Client: The target is a peptidase inhibitor family I36 protein: MPSRAAAWECDHGWFCAYDGPHGTQRLTAIYPSACGQIVNIGLEGKGDKMSSYWNRSDRAIWFLNWTGSTWDTLFVTGKYGHQYTVPSHADNKIDAIQLHCIP

The starting nanobody, numbered sequentially along the chain, is: QVQLVESGGGLVQAGDSLRLSCAASGLTFSNYDIGWFRQAPGREREFVASILWRTGSTYGTDSVKGRFAISRDNAKNTMYLQMNSLKPEDTAVYYCAAMDFRDRDYPTYYWGQGTQVTVSS

A model of the two together, with the target as the first chain:
Amino acid sequence: MPSRAAAWECDHGWFCAYDGPHGTQRLTAIYPSACGQIVNIGLEGKGDKMSSYWNRSDRAIWFLNWTGSTWDTLFVTGKYGHQYTVPSHADNKIDAIQLHCIP
Amino acid sequence: QVQLVESGGGLVQAGDSLRLSCAASGLTFSNYDIGWFRQAPGREREFVASILWRTGSTYGTDSVKGRFAISRDNAKNTMYLQMNSLKPEDTAVYYCAAMDFRDRDYPTYYWGQGTQVTVSS
Repeated sequence: MPSRAAAWECDHGWFCAYDGPHGTQRLTAIYPSACGQIVNIGLEGKGDKMSSYWNRSDRAIWFLNWTGSTWDTLFVTGKYGHQYTVPSHADNKIDAIQLHCIP
Repeated sequence: QVQLVESGGGLVQAGDSLRLSCAASGLTFSNYDIGWFRQAPGREREFVASILWRTGSTYGTDSVKGRFAISRDNAKNTMYLQMNSLKPEDTAVYYCAAMDFRDRDYPTYYWGQGTQVTVSS
């Protein structure tokens, strides 16, 4: 029998985002490197988008939508978080994240 | 020139309540994501709670959920942190912040000078 891809693949210390609502089809894995920098974690388009996430990093995460003139924060999650589904108001809207760092 | 000034810190016993205030000048809080952060000695400054400017929605870190409540009074250009059921691990310097996300790559943070909260057993 073929093996199945494991849900919720995410190394300790990383932020991971997934297309599936239960940690399936990982879209990106980001290790915090720059302080305060905004990271483009996915581009809208033909259907690929964040539906779930797991923040195993030491950074709080701001989930951002670009309005054309400023970043609009859709929601926030704390460091070393649990496995979560993206809130419905942010579904299909997340353009970027900030892995919060205090200089 | 932006100035954020915290007040309301002090020495309390475990189980007590405190209310922190942050008054702003040089910016209007209702136009910014705003929040509270804290730093214990020898530790990194950590996120506590925030209010998002557009929706008014609030978020708090897991360790304070159900105990701390962030709010704002736009008429006074002031935000508050109501801290209930305080624990010794809440001991820290508490900082208010306003976050300006207009720069696409690097947001600007405005910080207060901090107010000490000490919770004894």

Consultant: Every structure and effect on binding here comes from computation, not experiment.

Client: The first round is F101L/R102E/P107E, in CDR3. Phe101 touches target Trp62 and Trp71 and makes backbone hydrogen bonds to Thr70 and Trp71. Arg102 grazes target Trp66, Ser69 and Thr70, and Pro107 meets Ile38. Tighter, looser or the same?

Consultant: Much looser, by prediction, with no reliable placement on the target. The two new negative charges may be unwelcome, but no substitution is isolated. The starting design remains the parent.

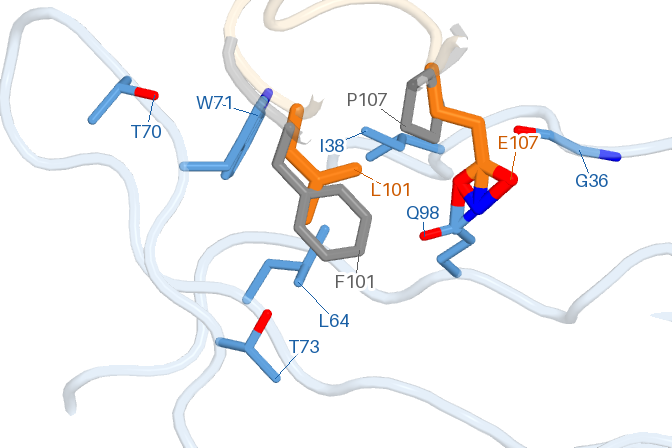
F101L and P107E near target Trp71 and Ile38, with old side chains gray, new ones orange and target residues blue. In every panel, a dashed line is a polar contact in that particular model; the description keeps to bonds found in a majority of the models.

Client: In CDR3, Met99 rests against target Trp62, and Asp105 pairs backbones with target Ile38. Is M99I/D105E a stronger binder, a weaker one or no change?

Consultant: A stronger predicted binder, and the new parent. Both contacts persist, and binder Tyr106 now reaches target Gly36. Branched isoleucine might steady the loop, though the contacts barely explain the gain.

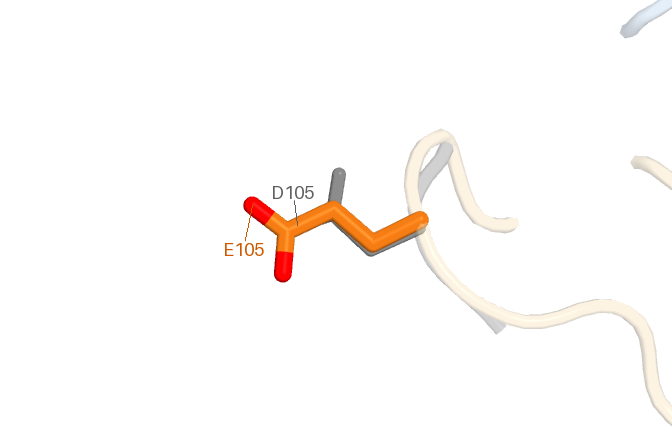
D105E, with no target residue close enough to be drawn.

Client: Leu52 in CDR2 touches target Thr73, while Asp103 in CDR3 skims target Ile38 and Trp71. Would L52T/D103N hurt the grip?

Consultant: No, it should improve it, so both carry forward. Thr52 keeps its contact, and Asn103 gains a hydrogen bond to target Trp71 involving backbone. Shedding a negative charge near target Asp72 may also help.

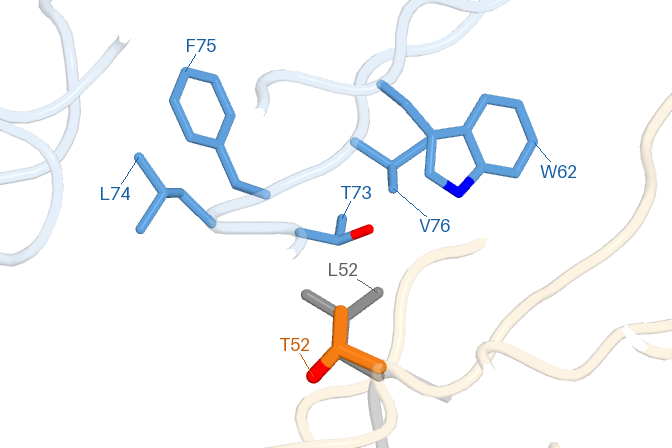
L52T beside target Thr73, Leu74 and Phe75.

Client: Next is Y59F/F101L/P107A. CDR2's Tyr59 covers target Phe75 and Val76 and hydrogen-bonds to Leu74's backbone. Phe101 contacts target Ile38, Trp62, Leu64, Thr70 and Trp71; Pro107 touches target Ile38 and Gln98. Is the association less stable?

Consultant: No, it is modelled as far more stable, and this becomes the parent. Phe59 keeps the ring contacts without the hydrogen bond. Leu101 retains only target Trp71, backbone pairing included. Ala107 touches target Gly36 and Gln98 and pairs backbones with Gly36, plausibly because it has the amide hydrogen proline lacks. Credit cannot be divided, but F101L alone seems not to explain the first round.

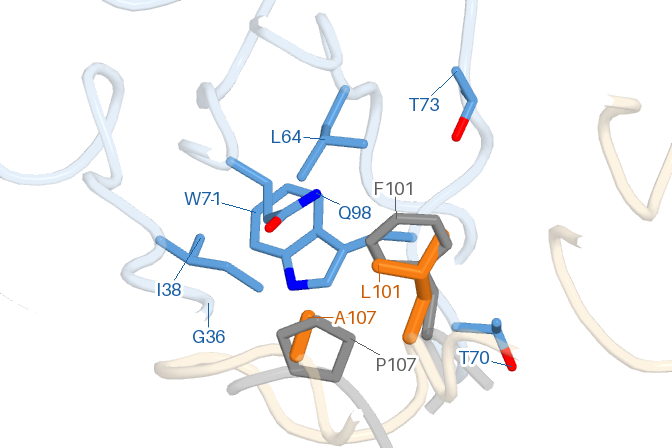
F101L and P107A near target Gly36, Trp71 and Gln98.

Client: Asp33 in CDR1 hydrogen-bonds to target Trp62 and Thr73, and Glu105 pairs with target Ile38. Would D33Y/E105V be preferred over the parent?

Consultant: No, the parent is predicted to bind far better, and the variant finds no dependable position. Tyrosine may be too bulky for aspartate's polar niche, or valine may disturb CDR3.

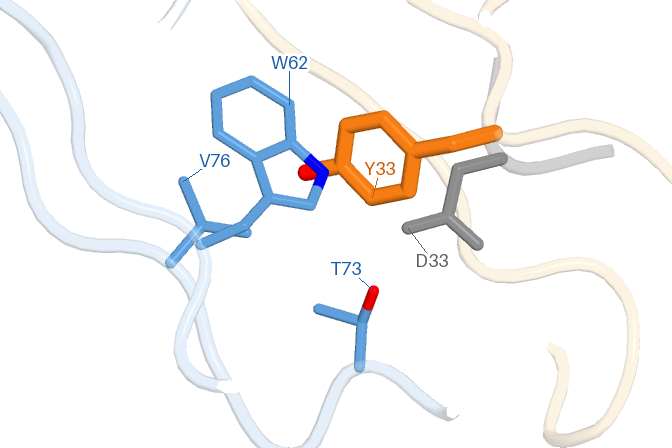
D33Y laid onto the parent's pose, near target Trp62 and Thr73.

Client: Leu101 pairs with target Trp71, and Arg102 leans on target Thr70. What is your verdict on L101P/R102H?

Consultant: Far looser in the prediction, with the binding arrangement uncertain. Proline cannot donate a backbone hydrogen bond and could break that pairing, although histidine may contribute. The parent stays.

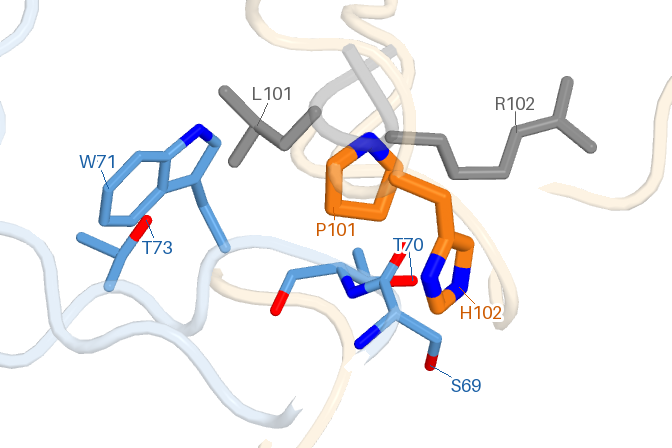
L101P and R102H laid onto the parent's pose, near target Thr70 and Trp71.

Client: CDR2's Arg54 forms a salt bridge with target Asp72, and Phe59 covers target Phe75 and Val76. CDR3's Tyr109 touches target Gln98, His100 and Cys101, hydrogen-bonding to Gln98 and Cys101's backbone. Where does R54L/F59L/Y109V fall: stronger, weaker or unchanged?

Consultant: Much weaker, as computed, and no trustworthy complex emerges. A charge and two aromatic rings disappear together, and any could matter. None of these carries forward.

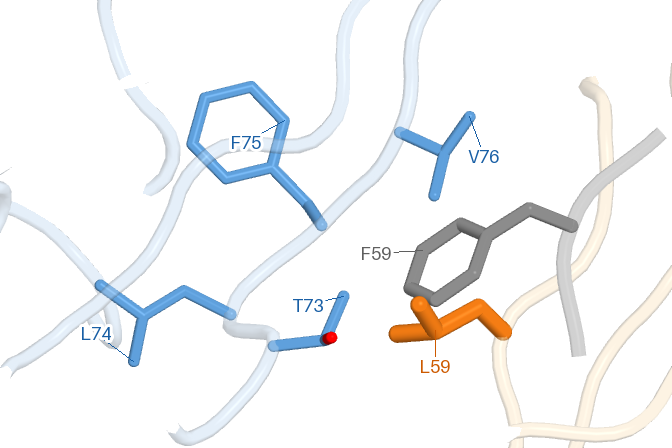
F59L beside target Phe75 and Val76.

Client: Now F59Y/R104K/Y106S. Phe59 lies on target Phe75 and Val76. In CDR3, Arg104 touches target Trp66 and makes a backbone hydrogen bond to Trp71, while Tyr106 brushes target Gly36 and Ile38. Does the grip suffer?

Consultant: No, binding should hold steady, so the parent stays. Tyr59 regains its bond to target Leu74, Lys104 lies against both tryptophans, and Ser106 remains peripheral. Position 59 apparently accepts either ring, and 104 either long, positive side chain.

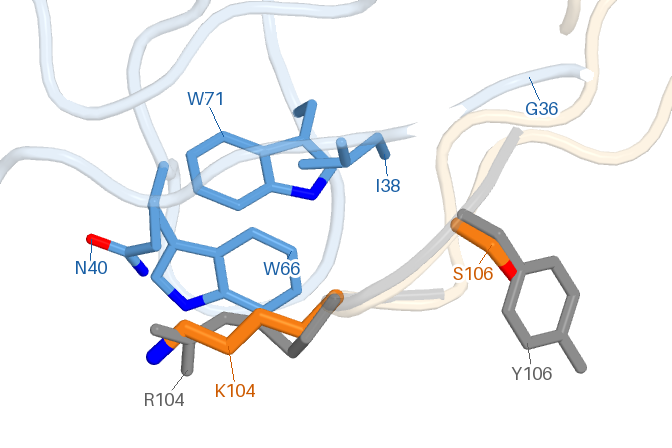
R104K and Y106S near target Trp66, Trp71 and Ile38.

Client: Arg54 bridges to target Asp72, while Leu101 and Glu105 pair with target Trp71 and Ile38. Does R54L/L101G/E105T destabilize the association?

Consultant: Yes, greatly in the model, and the binder shifts. Leu54 touches target Thr70 and Asp72 but cannot form a salt bridge. Gly101 hardly reaches target Trp71, and Thr105 has no lasting contact. Several anchors seem to go at once, and we keep the parent.

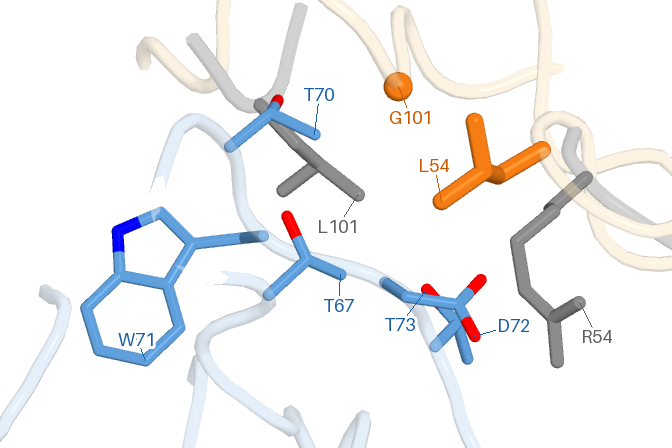
R54L and L101G near target Thr70, Trp71 and Asp72.

Client: Arg104 sits against target Trp66, and Tyr109 against target Gln98, His100 and Cys101. Would R104K/Y109I engage better than the parent?

Consultant: No, the prediction strongly favors the parent and cannot place the variant with confidence. Lys104 was tolerated earlier, so suspicion falls on Ile109, which lacks both tyrosine's ring and its hydroxyl.

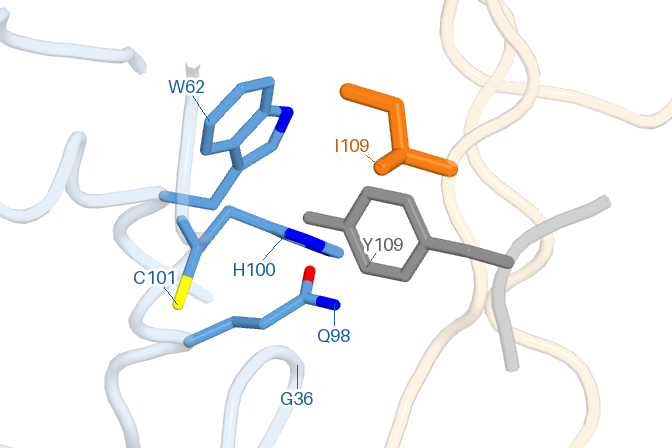
Y109I near target Gln98, His100 and Cys101.

Client: Asp33 bonds to target Trp62 and Thr73, and Tyr106 skims target Gly36 and Ile38. Is D33T/Y106W tighter, looser or the same?

Consultant: Much looser, by prediction, leaving the parent in place. Thr33 touches target Trp62 but loses both hydrogen bonds. Trp106 spreads over target Cys35, Gly36 and Gln37, yet that extra surface does not rescue the pair. The lost aspartate bonds are a plausible cause.

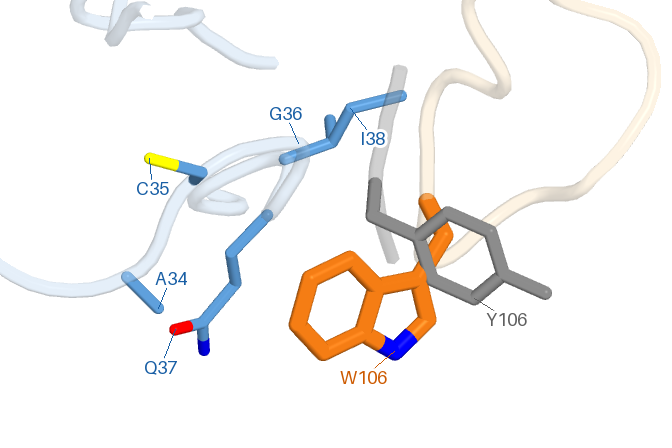
Y106W beside target Cys35, Gly36 and Gln37.

Client: Thr52 touches target Thr73, and Tyr109 bonds to target Gln98 and Cys101. Which bin takes T52S/Y109I: stronger, weaker or no change?

Consultant: A far weaker predicted binder, so the parent stands. Ser52 loses steady contact, and Ile109 keeps only target His100. Losing tyrosine's hydrogen bonds is the likelier cause, since Y109I has appeared in a large drop before.

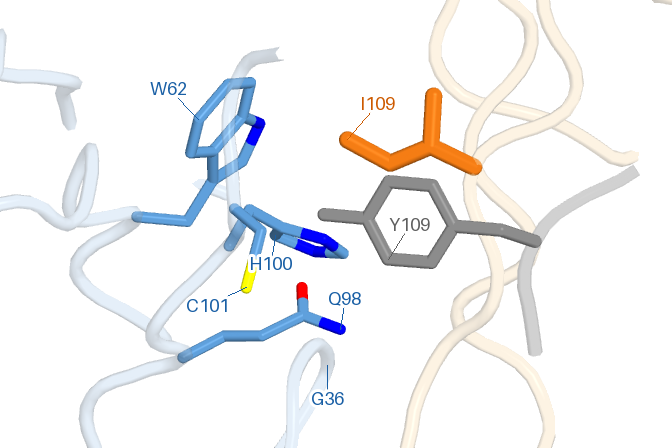
Y109I among target Trp62, Gln98, His100 and Cys101.

Client: Arg54 has its salt bridge to target Asp72, and Leu101 lies along target Trp71. Would R54N/L101R hurt the grip?

Consultant: Yes, it is expected to weaken it greatly. Asn54 makes only a hydrogen bond to target Asp72. Arg101 adds contacts with target Trp62 and Leu64 and bonds to Thr70, Thr73 and Gln98, but binder Asp33 loses its bond to target Trp62. Burying a charge and surrendering the salt bridge may outweigh those additions. The parent stays.

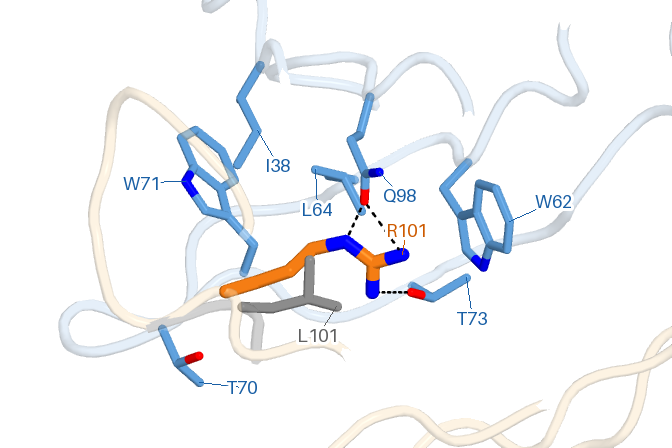
L101R among target Trp62, Leu64, Trp71, Thr73 and Gln98.

Client: Leu101 and Glu105 pair with target Trp71 and Ile38, and Tyr109 holds target Gln98, His100 and Cys101. Is the association less stable with L101T/E105L/Y109G?

Consultant: Yes, far less in the model. The binder moves, and none of the three new residues keeps a consistent contact. CDR3 probably loses its hold at several points, so we retain the parent.

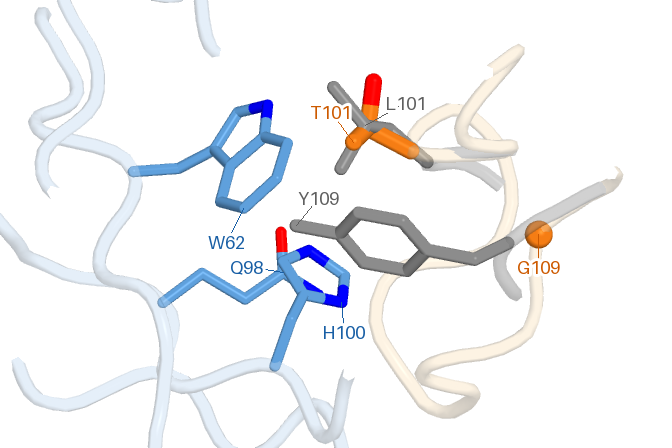
L101T and Y109G near target Trp62, Gln98 and His100, with the parent laid onto the new pose.

Client: Ile99 meets target Trp62, and Leu101 meets target Trp71. Would you choose I99L/L101K over the parent?

Consultant: No, the parent should bind far better; the variant has no convincing docked arrangement. Lysine would bring a charge among hydrophobic residues, as arginine did, though the altered branching at 99 could matter too.

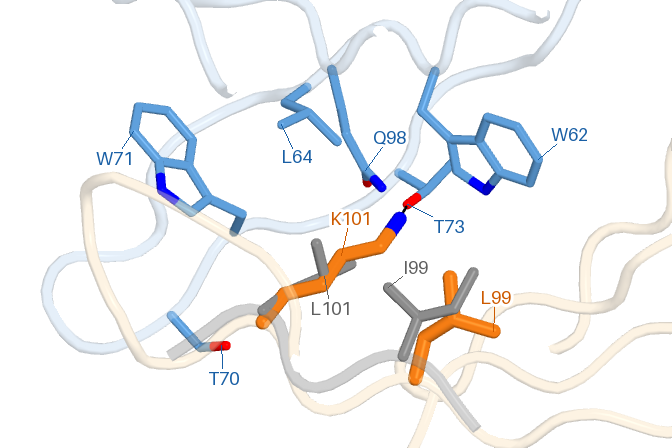
I99L and L101K near target Trp62, Leu64 and Trp71.

Client: Leu101 and Asn103 both bond to target Trp71, and Glu105 to target Ile38, all involving backbone. Your verdict on L101H/N103S/E105D?

Consultant: Looser, as computed, though less drastically, and the parent stays. Those bonds survive, and His101 adds others to target Thr70 and Gln98. However, binder Trp53 leaves target Asp72, and binder Arg102 leaves target Thr70. A polar ring may suit position 101 less than leucine, but the contacts do not settle it.

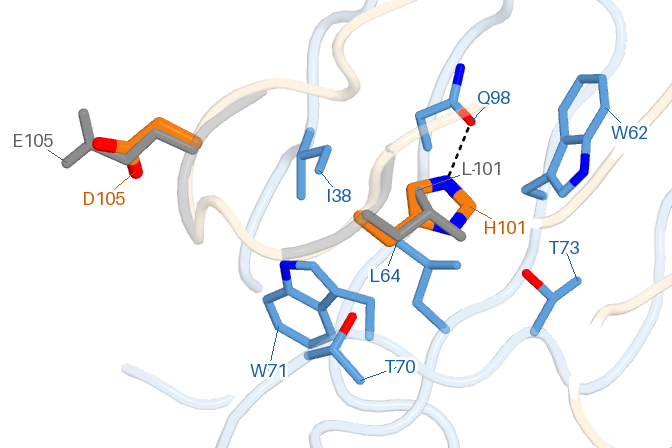
L101H and E105D near target Ile38, Trp71 and Gln98.

Client: Thr52 rests on target Thr73, and Tyr109 on target Gln98, His100 and Cys101. Does T52R/Y109Q count as stronger, weaker or unchanged?

Consultant: Far weaker by prediction, without a credible placement, so neither is kept. Glutamine can hydrogen-bond but lacks tyrosine's reach and broad ring, and arginine may crowd position 52.

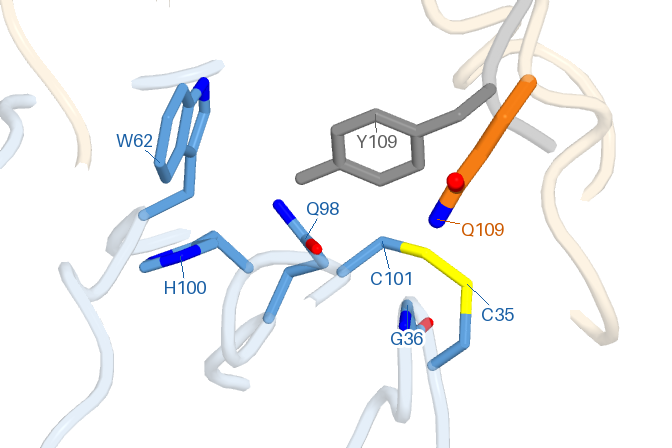
Y109Q laid onto the parent's pose, near target Gln98, His100 and Cys101.

Client: Thr52 contacts target Thr73, while Arg104 touches target Trp66 and bonds to Trp71. Would T52S/R104K hurt the grip?

Consultant: No, predicted binding stays about level, and the parent remains. Ser52 only grazes target Thr73, and Lys104 touches both tryptophans without the hydrogen bond. Their tolerance here points to Y109I as the main cause of the drops when it accompanied each.

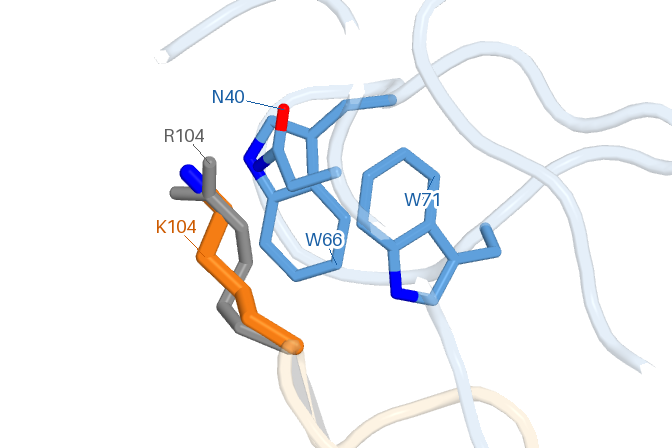
R104K beside target Trp66 and Trp71.

Client: Which design is best overall?

Consultant: The parent from round four, carrying L52T/Y59F/M99I/F101L/D103N/D105E/P107A. Its interface is confidently modelled, and it is predicted to bind far better than the start: QVQLVESGGGLVQAGDSLRLSCAASGLTFSNYDIGWFRQAPGREREFVASITWRTGSTFGTDSVKGRFAISRDNAKNTMYLQMNSLKPEDTAVYYCAAIDLRNREYATYYWGQGTQVTVSS

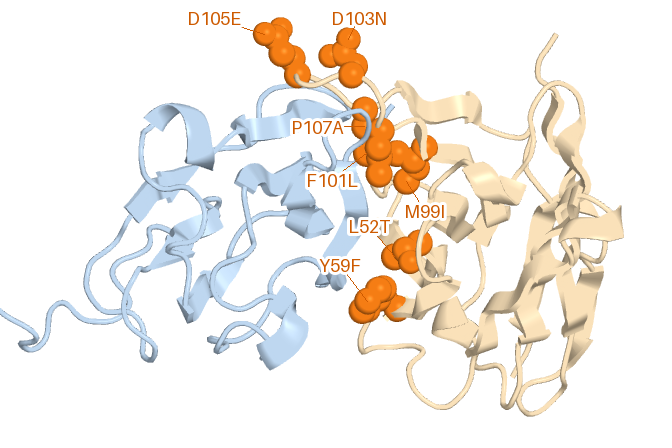
The whole final complex, target pale blue and binder pale orange, with side chains that differ from the start as orange spheres.

Client: What does this target want from a binder?

Consultant: The predictions favor a CDR3 that pairs backbones with target Trp71, Ile38 and Gly36, through binder Leu101, Glu105 and Ala107. They favor hydrophobic side chains at 99 and 101, neutral asparagine at 103 and, most clearly, tyrosine at 109 against target Gln98, His100 and Cys101.

Elsewhere they favor binder Asp33 bonding to target Trp62 and Thr73, Arg54 opposite target Asp72, a small residue at 52, and an aromatic ring at 59 over target Phe75 and Val76. The framework contributes too, with Phe47 on target Trp62 and Val76, and Glu46 bridging to target Lys79. Position 104 accepts arginine or lysine, and 106 tolerates serine.

They disfavor replacing Tyr109, Asp33 or Arg54, putting proline, glycine or polar side chains at 101, and losing the acid at 105, although these lessons come from combined substitutions. Extra contacts alone do not assure better predicted binding.